Mutational analysis of a nanobody designed against 2-C-methyl-D-erythritol 4-phosphate cytidylyltransferase

The starting design was a 120-residue nanobody (VHH) modelled against two helices and a neighbouring strand of 2-C-methyl-D-erythritol 4-phosphate cytidylyltransferase from Amycolatopsis. All structures and outcomes described here were computed, and none was tested experimentally.

Target sequence: MTKIAALVISDTEGPDILVRVHGEPLLAHTLRGLFEAGCVDRVVVAASARGLEACSEIVGKIPGARQRCRVLPCGADRAESIRLALDALDSFDAGGAPHDAILVHDAARPFVPPVTVRAVVDAVLRGAEAAAPVLPVTDTVKLVDGEGVVVTTEDRSRLRTVQTPFGFTESVLRDAGERGLDPLADPPATVRTVAGHPHAIRLATPFDLAVAEALLLEERA

Starting nanobody sequence: EVQLVESGGGLVQAGGSLRLSCAASGFDFIGRFMTWYRQAPGKEREWVAAILNSRSTVYADSVKGRFTISRDNSKNTVYLQMNSLKPEDTAVYYCNVEDNDDDDSAYIYWGQGTQVTVSS

Computed backbone of the complex, before any changes:
Amino acid sequence: MTKIAALVISDTEGPDILVRVHGEPLLAHTLRGLFEAGCVDRVVVAASARGLEACSEIVGKIPGARQRCRVLPCGADRAESIRLALDALDSFDAGGAPHDAILVHDAARPFVPPVTVRAVVDAVLRGAEAAAPVLPVTDTVKLVDGEGVVVTTEDRSRLRTVQTPFGFTESVLRDAGERGLDPLADPPATVRTVAGHPHAIRLATPFDLAVAEALLLEERA
Amino acid sequence: EVQLVESGGGLVQAGGSLRLSCAASGFDFIGRFMTWYRQAPGKEREWVAAILNSRSTVYADSVKGRFTISRDNSKNTVYLQMNSLKPEDTAVYYCNVEDNDDDDSAYIYWGQGTQVTVSS
Repeated sequence: MTKIAALVISDTEGPDILVRVHGEPLLAHTLRGLFEAGCVDRVVVAASARGLEACSEIVGKIPGARQRCRVLPCGADRAESIRLALDALDSFDAGGAPHDAILVHDAARPFVPPVTVRAVVDAVLRGAEAAAPVLPVTDTVKLVDGEGVVVTTEDRSRLRTVQTPFGFTESVLRDAGERGLDPLADPPATVRTVAGHPHAIRLATPFDLAVAEALLLEERA
Repeated sequence: EVQLVESGGGLVQAGGSLRLSCAASGFDFIGRFMTWYRQAPGKEREWVAAILNSRSTVYADSVKGRFTISRDNSKNTVYLQMNSLKPEDTAVYYCNVEDNDDDDSAYIYWGQGTQVTVSS
């Protein structure tokens, strides 16, 4: 039997995951989306200290989430948050069996489709040490130097924007955690790409929230 | 039933030290993050520190380097050692825990709190 966990990370410098879309906090949408994928057994949420109590209350009110989720304070950076979340996962999951994959997901991407989550998990289960959803780059990209002067134009056909969840084998993720490395910024292994999705955007601004509200109304119709 | 009882508060001069205790019962203590919060008069409750085990501790910036959280699993007790106390540390200190073992009970449990007063 496969065993999949997800670490949902809130950035201390990132958007407020307590803001609401369609009357529900972003965190609630994020957790529901992960559970709707049907393959995630356990979730650990690393939340900012300022919102920690509110995040715990949100989890406590989601049907079926109490037994599957733990909430803890995030670290000083994403690497520390991942290490803390892995420790919490160990104590939370009394079964003791190793995980076949562990996802690392940005809490501010609440609308990742279930198919994208499953594609990342599948890539890891089929042998990838790391996998991530990506989208093509559609705008021109320039390389600049340390003075902000344009040096060259990059070939965008070979570039991708990266979304979450990232998927990892447990050993790869735990090694990064023990070394204090951020595996999303500097993946310690070759990353297999899967198709990302336009709805899996990071909701950081009021404009992002307005777009998400409009798209969700269309989907529910 | 989950119960959390804080003790060890009191009046202390600035620069002094106190050690708070939180005795816990009614849940599986091992494997839970135990958390300290504080609430100063007229302010919202703020997070102070949390512990899962000796290598998984987190502190608010305002107390880092001065406060040490620890736990004794044999006594189901969490401690907060507070050194170099400042008047700004004056607050009621609470411990809490999330209990996700039972859908019929509260998810978050709080103690009654213990008063810490730091005089200048």

Residues were numbered sequentially along each chain, without an antibody numbering scheme. The binder's F33 (CDR1), W47 (framework) and A50, L52 and V58 (CDR2) covered a largely nonpolar target patch comprising L72 and P73 on the strand and L84 and A88 on a helix. CDR3 lay along the target helix bearing S56 and G60 and reached R66. Binder R45 and R55 formed salt bridges with target E53 and D87, respectively. Each trial mutated the working design, meaning the best binder up to that point.

Trial 1 combined N to L at position 53 with Y to M at position 107. Relative to the working design, the predicted interaction was much weaker. Binder N53 in CDR2 had only grazed target D87, whereas Y107 in CDR3 had rested against target S56, G60 and R66. The variant could not be placed reliably, so losing the aromatic ring was only a plausible explanation.

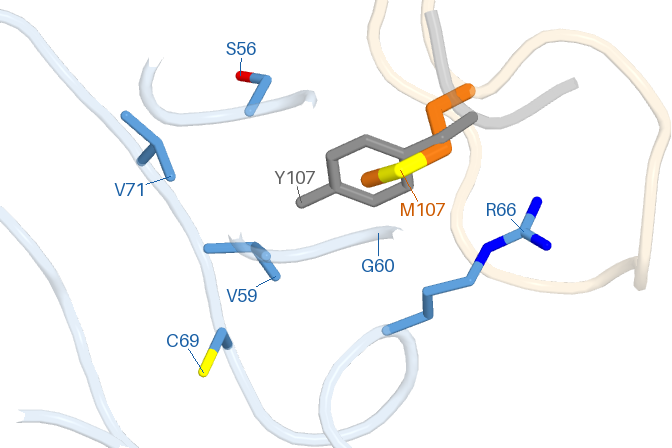
Y to M at position 107 near target S56, G60 and R66, with the old side chain in gray, the new one in orange and target residues in blue. Dashes in these pictures mark polar contacts in a single prediction; only those that persist from model to model count as bonds in the text.

Trial 2 carried D to G at position 104 and Y to S at position 107, and fell far below the working design in predicted binding. No dependable binding mode emerged. Binder D104 had made little contact with target R66, which again cast suspicion on position 107, where serine offered little surface to lay against the helix.

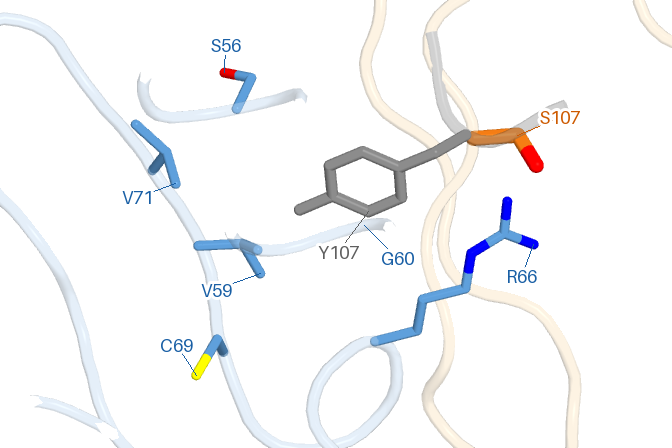
Y to S at position 107, overlaid on the earlier design's pose, near target S56, G60 and R66.

For trial 3, with E to Y at position 98 and S to T at position 105, binding was expected to be much weaker. In CDR3, E98 had hydrogen-bonded to target S56, and the backbone of S105 to target R66. Tyrosine may have been too bulky for this polar contact, but the variant's placement was too uncertain to tell.

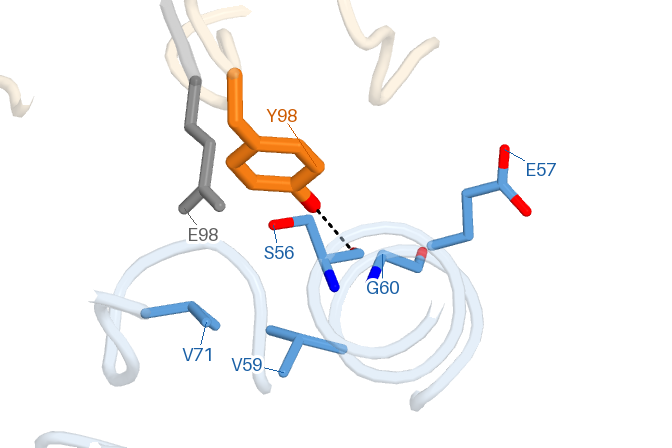
E to Y at position 98 near target S56, E57 and V71.

With L to I at position 52, the binder in trial 4 was predicted to outbind the working design. The leucine had contacted target D87, A88 and S91; isoleucine exchanged S91 for L72 and L84, suggesting that its branched shape fitted the nonpolar patch better. Binder F33 and Y37 also gained packing, although G31 and R55 lost backbone hydrogen bonds. This variant became the working design.

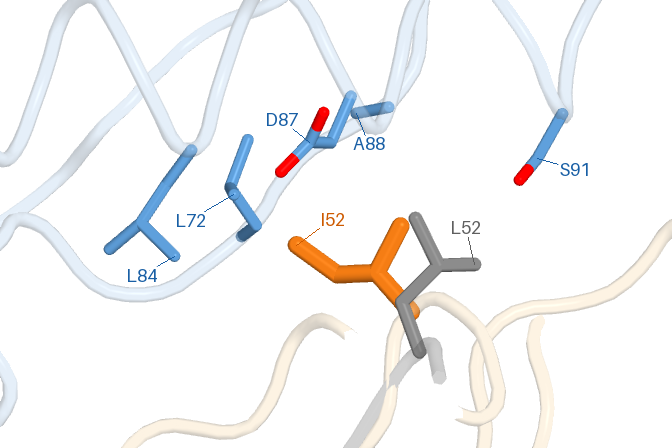
L to I at position 52 among target L72, L84, D87 and A88.

Trial 5 introduced D to P at position 103 and Y to V at position 107, which together weakened the modelled interaction. Binder D103, by then in a salt bridge with target R66, gave way to a proline offering only a backbone hydrogen bond. V107 still touched target S56 and G60 but no longer reached V59 or R66. Either loss could have mattered.

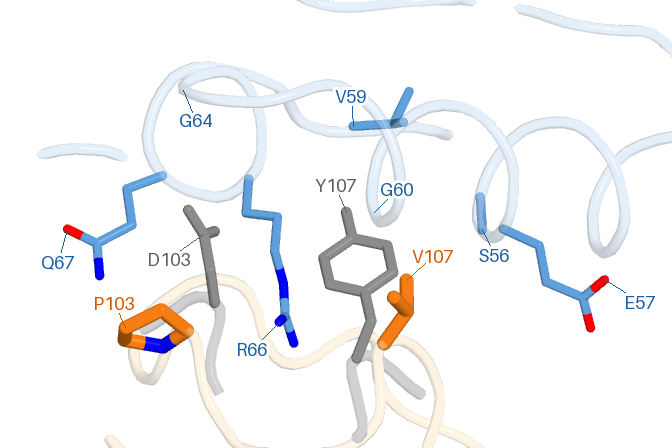
Y to V at position 107 and D to P at position 103 near target S56, G60 and R66.

In trial 6, N to H at position 53 and N to Y at position 100 were expected to weaken the complex greatly. Binder N53 had been marginal, but N100 in CDR3 had hydrogen-bonded to target R70 and the backbone of R66. A large ring may have disrupted these bonds, though the model found no convincing arrangement to inspect.

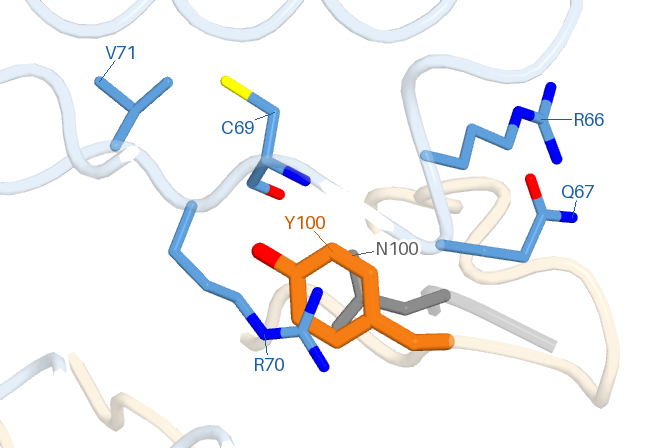
N to Y at position 100, overlaid on the earlier design's pose, near target R66 and R70.

Trial 7 paired D to G at position 102 with I to R at position 108. Compared with the working design, the predicted interaction was weaker. Binder G102 added a backbone hydrogen bond to target Q67, and R108 hydrogen-bonded to target S56 but gave up the isoleucine's packing on E57. Target R66 also lost its bonds to binder D103 and S105, so the gains apparently did not cover the losses.

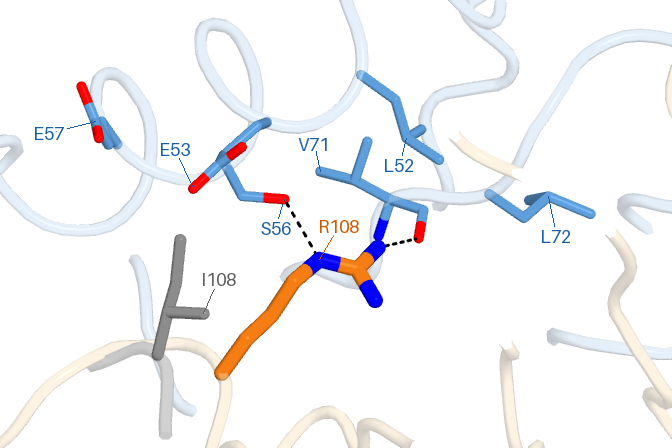
I to R at position 108 near target E53, S56 and E57.

The binder in trial 8, carrying F to D at position 33 and V to S at position 58, greatly underperformed the working design in predicted binding and had no well-defined position on the target. Binder F33 had contacted target R70, A88 and S91, and V58 had covered target P73 and L84. Polar side chains probably compensated poorly for this hydrophobic packing.

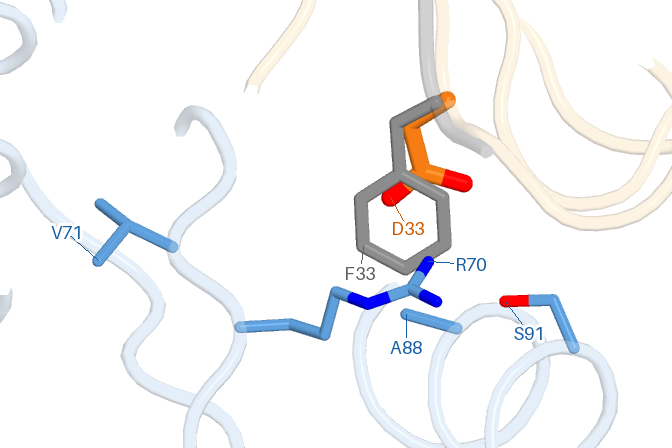
F to D at position 33 near target R70, A88 and S91.

For trial 9, with E to M at position 98 and N to R at position 100, weaker binding was expected. Binder M98 packed against target L52 and S56 but lacked the glutamate's hydrogen bond. Binder R100 kept none of the asparagine's contacts, possibly because target R66 and R70 repelled its positive charge. The salt bridge from binder D103 was lost too.

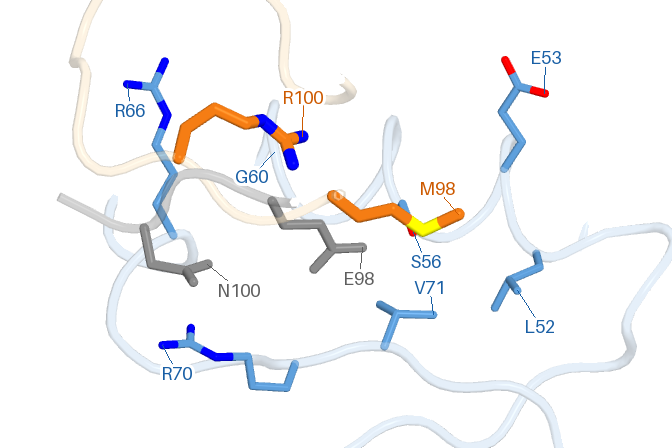
N to R at position 100 and E to M at position 98 near target S56, R66 and R70.

With D to E at position 103, the binder in trial 10 was predicted to track the working design closely. The longer side chain traded the salt bridge with target R66 for packing on that residue and a hydrogen bond to the backbone of target G64. The salt bridge thus appeared replaceable. The working design kept D103.

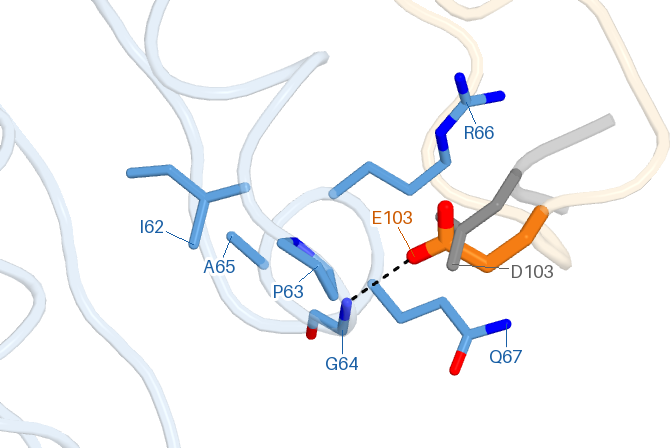
D to E at position 103 near target G64, R66 and Q67.

Trial 11 introduced F to Y at position 33 and A to V at position 106, which sharply weakened the modelled interaction. Binder Y33 left target R70, A88 and S91 for V71 and L72, hydrogen-bonding to the V71 backbone. Binder 106, previously peripheral, gained a backbone hydrogen bond to target R66. However, framework Y37 and W47 lost packing on target E53 and L52, suggesting a less favorable seating.

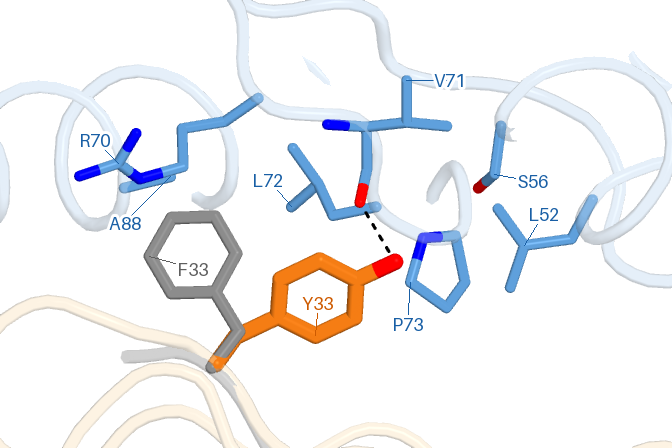
F to Y at position 33 near target V71, L72 and A88.

In trial 12, N to D at position 100 and S to D at position 105 were expected to leave the strength of the complex about unchanged. Binder D100 formed a salt bridge with target R70 in place of the asparagine's hydrogen bonds, while binder D102, D103 and D105 lost bonds to target R66. Gains and losses may have cancelled, and neither mutation was retained.

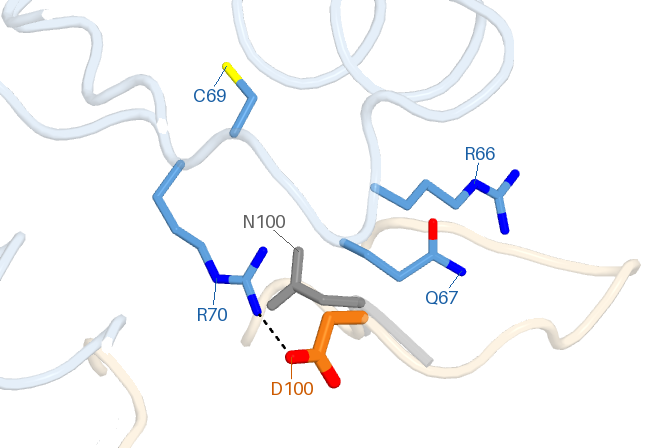
N to D at position 100 near target R66 and R70.

Trial 13 combined D to L at position 99 with S to M at position 105. Relative to the working design, the predicted interaction was far weaker, with no reliable placement. Binder D99 had only brushed target R66, and S105 had bonded to it through the backbone, so these contacts did not readily explain the loss. Hydrophobic side chains may have altered the CDR3 conformation.

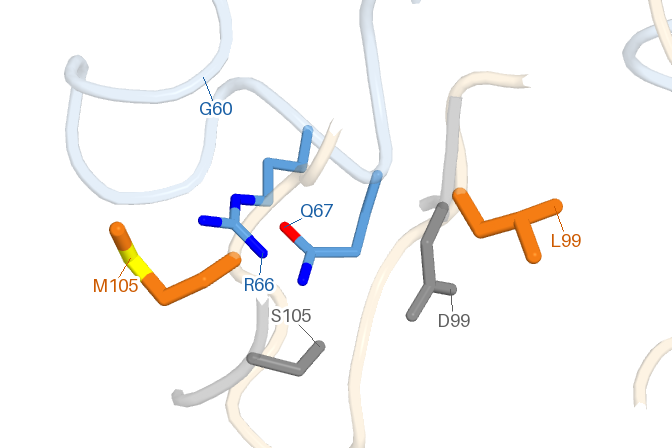
S to M at position 105 and D to L at position 99, overlaid on the earlier design's pose, near target R66 and Q67.

The binder in trial 14, carrying only A to V at position 106, underperformed the working design in predicted binding. The backbones of binder V106 and D104 gained hydrogen bonds to target R66, but D103 lost its salt bridge and F33 its contact with target S91. The contacts gave no clear cause. The drop was smaller than in trial 11, implying that Y33 had added to that loss.

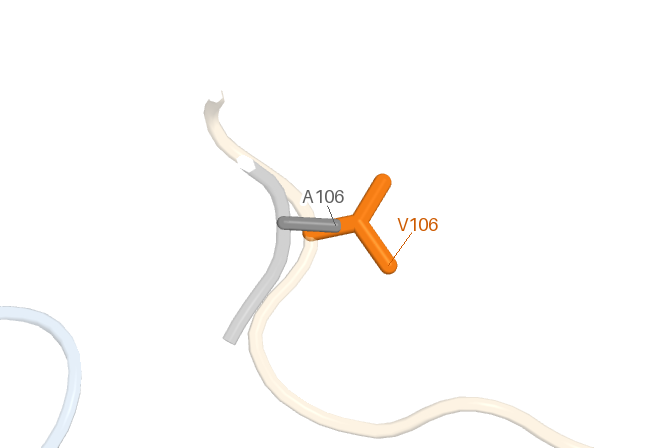
A to V at position 106, with no target residue close enough to be drawn.

For trial 15, with F to M at position 33 and Y to W at position 107, binding was expected to be much stronger. Binder W107 preserved the tyrosine's packing on target S56, V59, G60 and R66 and added a hydrogen bond to the S56 backbone. Binder M33 shifted from target R70, A88 and S91 to L72. A broad ring probably suited the flat surface at the glycine, and a flexible nonpolar chain the leucine, but their contributions were not separated. Both were carried forward.

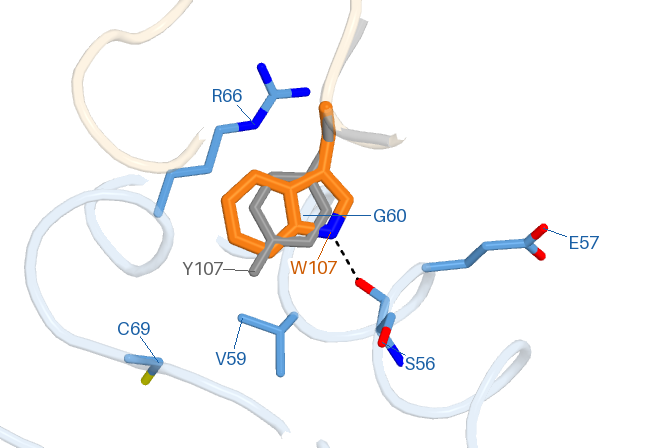
Y to W at position 107 against target S56, V59, G60 and R66.

With G to N at position 31 and E to Q at position 98, the binder in trial 16 was predicted to outbind the working design. Binder N31 lost the glycine's backbone hydrogen bond to target S91 and made only glancing contact. Binder Q98 kept the bond to target S56 and added packing and a hydrogen bond to target V71 at its backbone. An amide can both donate and accept hydrogen bonds, making Q98 the likelier contributor. Both mutations were retained.

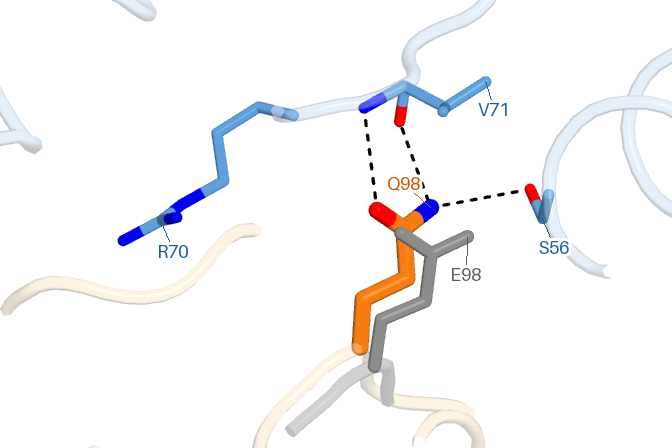
E to Q at position 98 near target S56 and V71.

Trial 17 introduced I to L at position 52 and D to E at position 103, which weakened the modelled interaction. The restored leucine lost target L72 and A88, consistent with trial 4. Binder E103 lost the hydrogen bonds that D103 was by then making to target R66 and Q67, so it may have been less harmless than in trial 10.

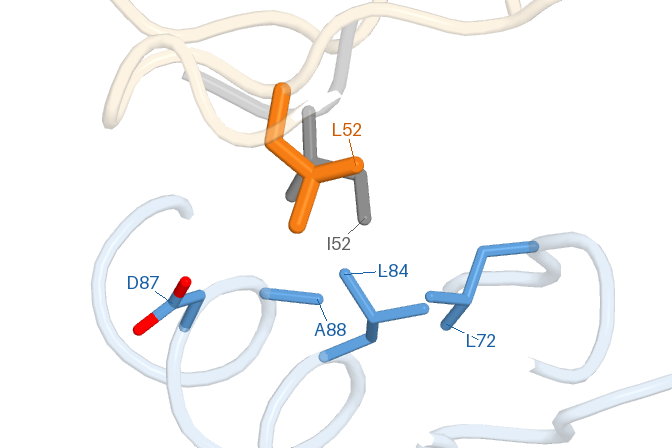
I to L at position 52 among target L72, L84, D87 and A88.

The best design overall came from trial 16 and carried N31, M33, I52, Q98 and W107. It had a confidently modelled interface and was predicted to bind much more strongly than the starting design.

Final nanobody sequence: EVQLVESGGGLVQAGGSLRLSCAASGFDFINRMMTWYRQAPGKEREWVAAIINSRSTVYADSVKGRFTISRDNSKNTVYLQMNSLKPEDTAVYYCNVQDNDDDDSAWIYWGQGTQVTVSS

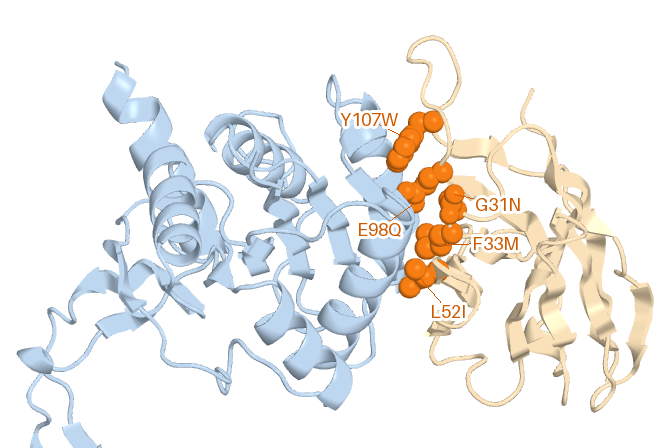
The final complex, with the target in pale blue, the binder in pale orange and side chains differing from the start as orange spheres.

The predictions favored nonpolar cover for target L72, P73, L84 and A88, supplied by binder M33, W47, A50, I52 and V58. Of the mutations in the final design, only isoleucine at position 52 was supported in isolation. Along the target helix at S56 and G60, they favored a large aromatic residue at binder position 107, preferably tryptophan, beside I108, with glutamine at position 98 linking target S56 and V71. Polar contacts completed the site: binder R45 with target E53, binder S56 with target D87, and the CDR3 backbone with target R66.

Subject to the ambiguity of paired mutations, the predictions disfavored nonaromatic residues at binder position 107, aspartate or tyrosine at 33, serine at 58, methionine or tyrosine at 98, valine at 106 and arginine at 108. Near the target's arginines, they favored keeping asparagine or aspartate at binder position 100 and avoiding arginine or tyrosine there.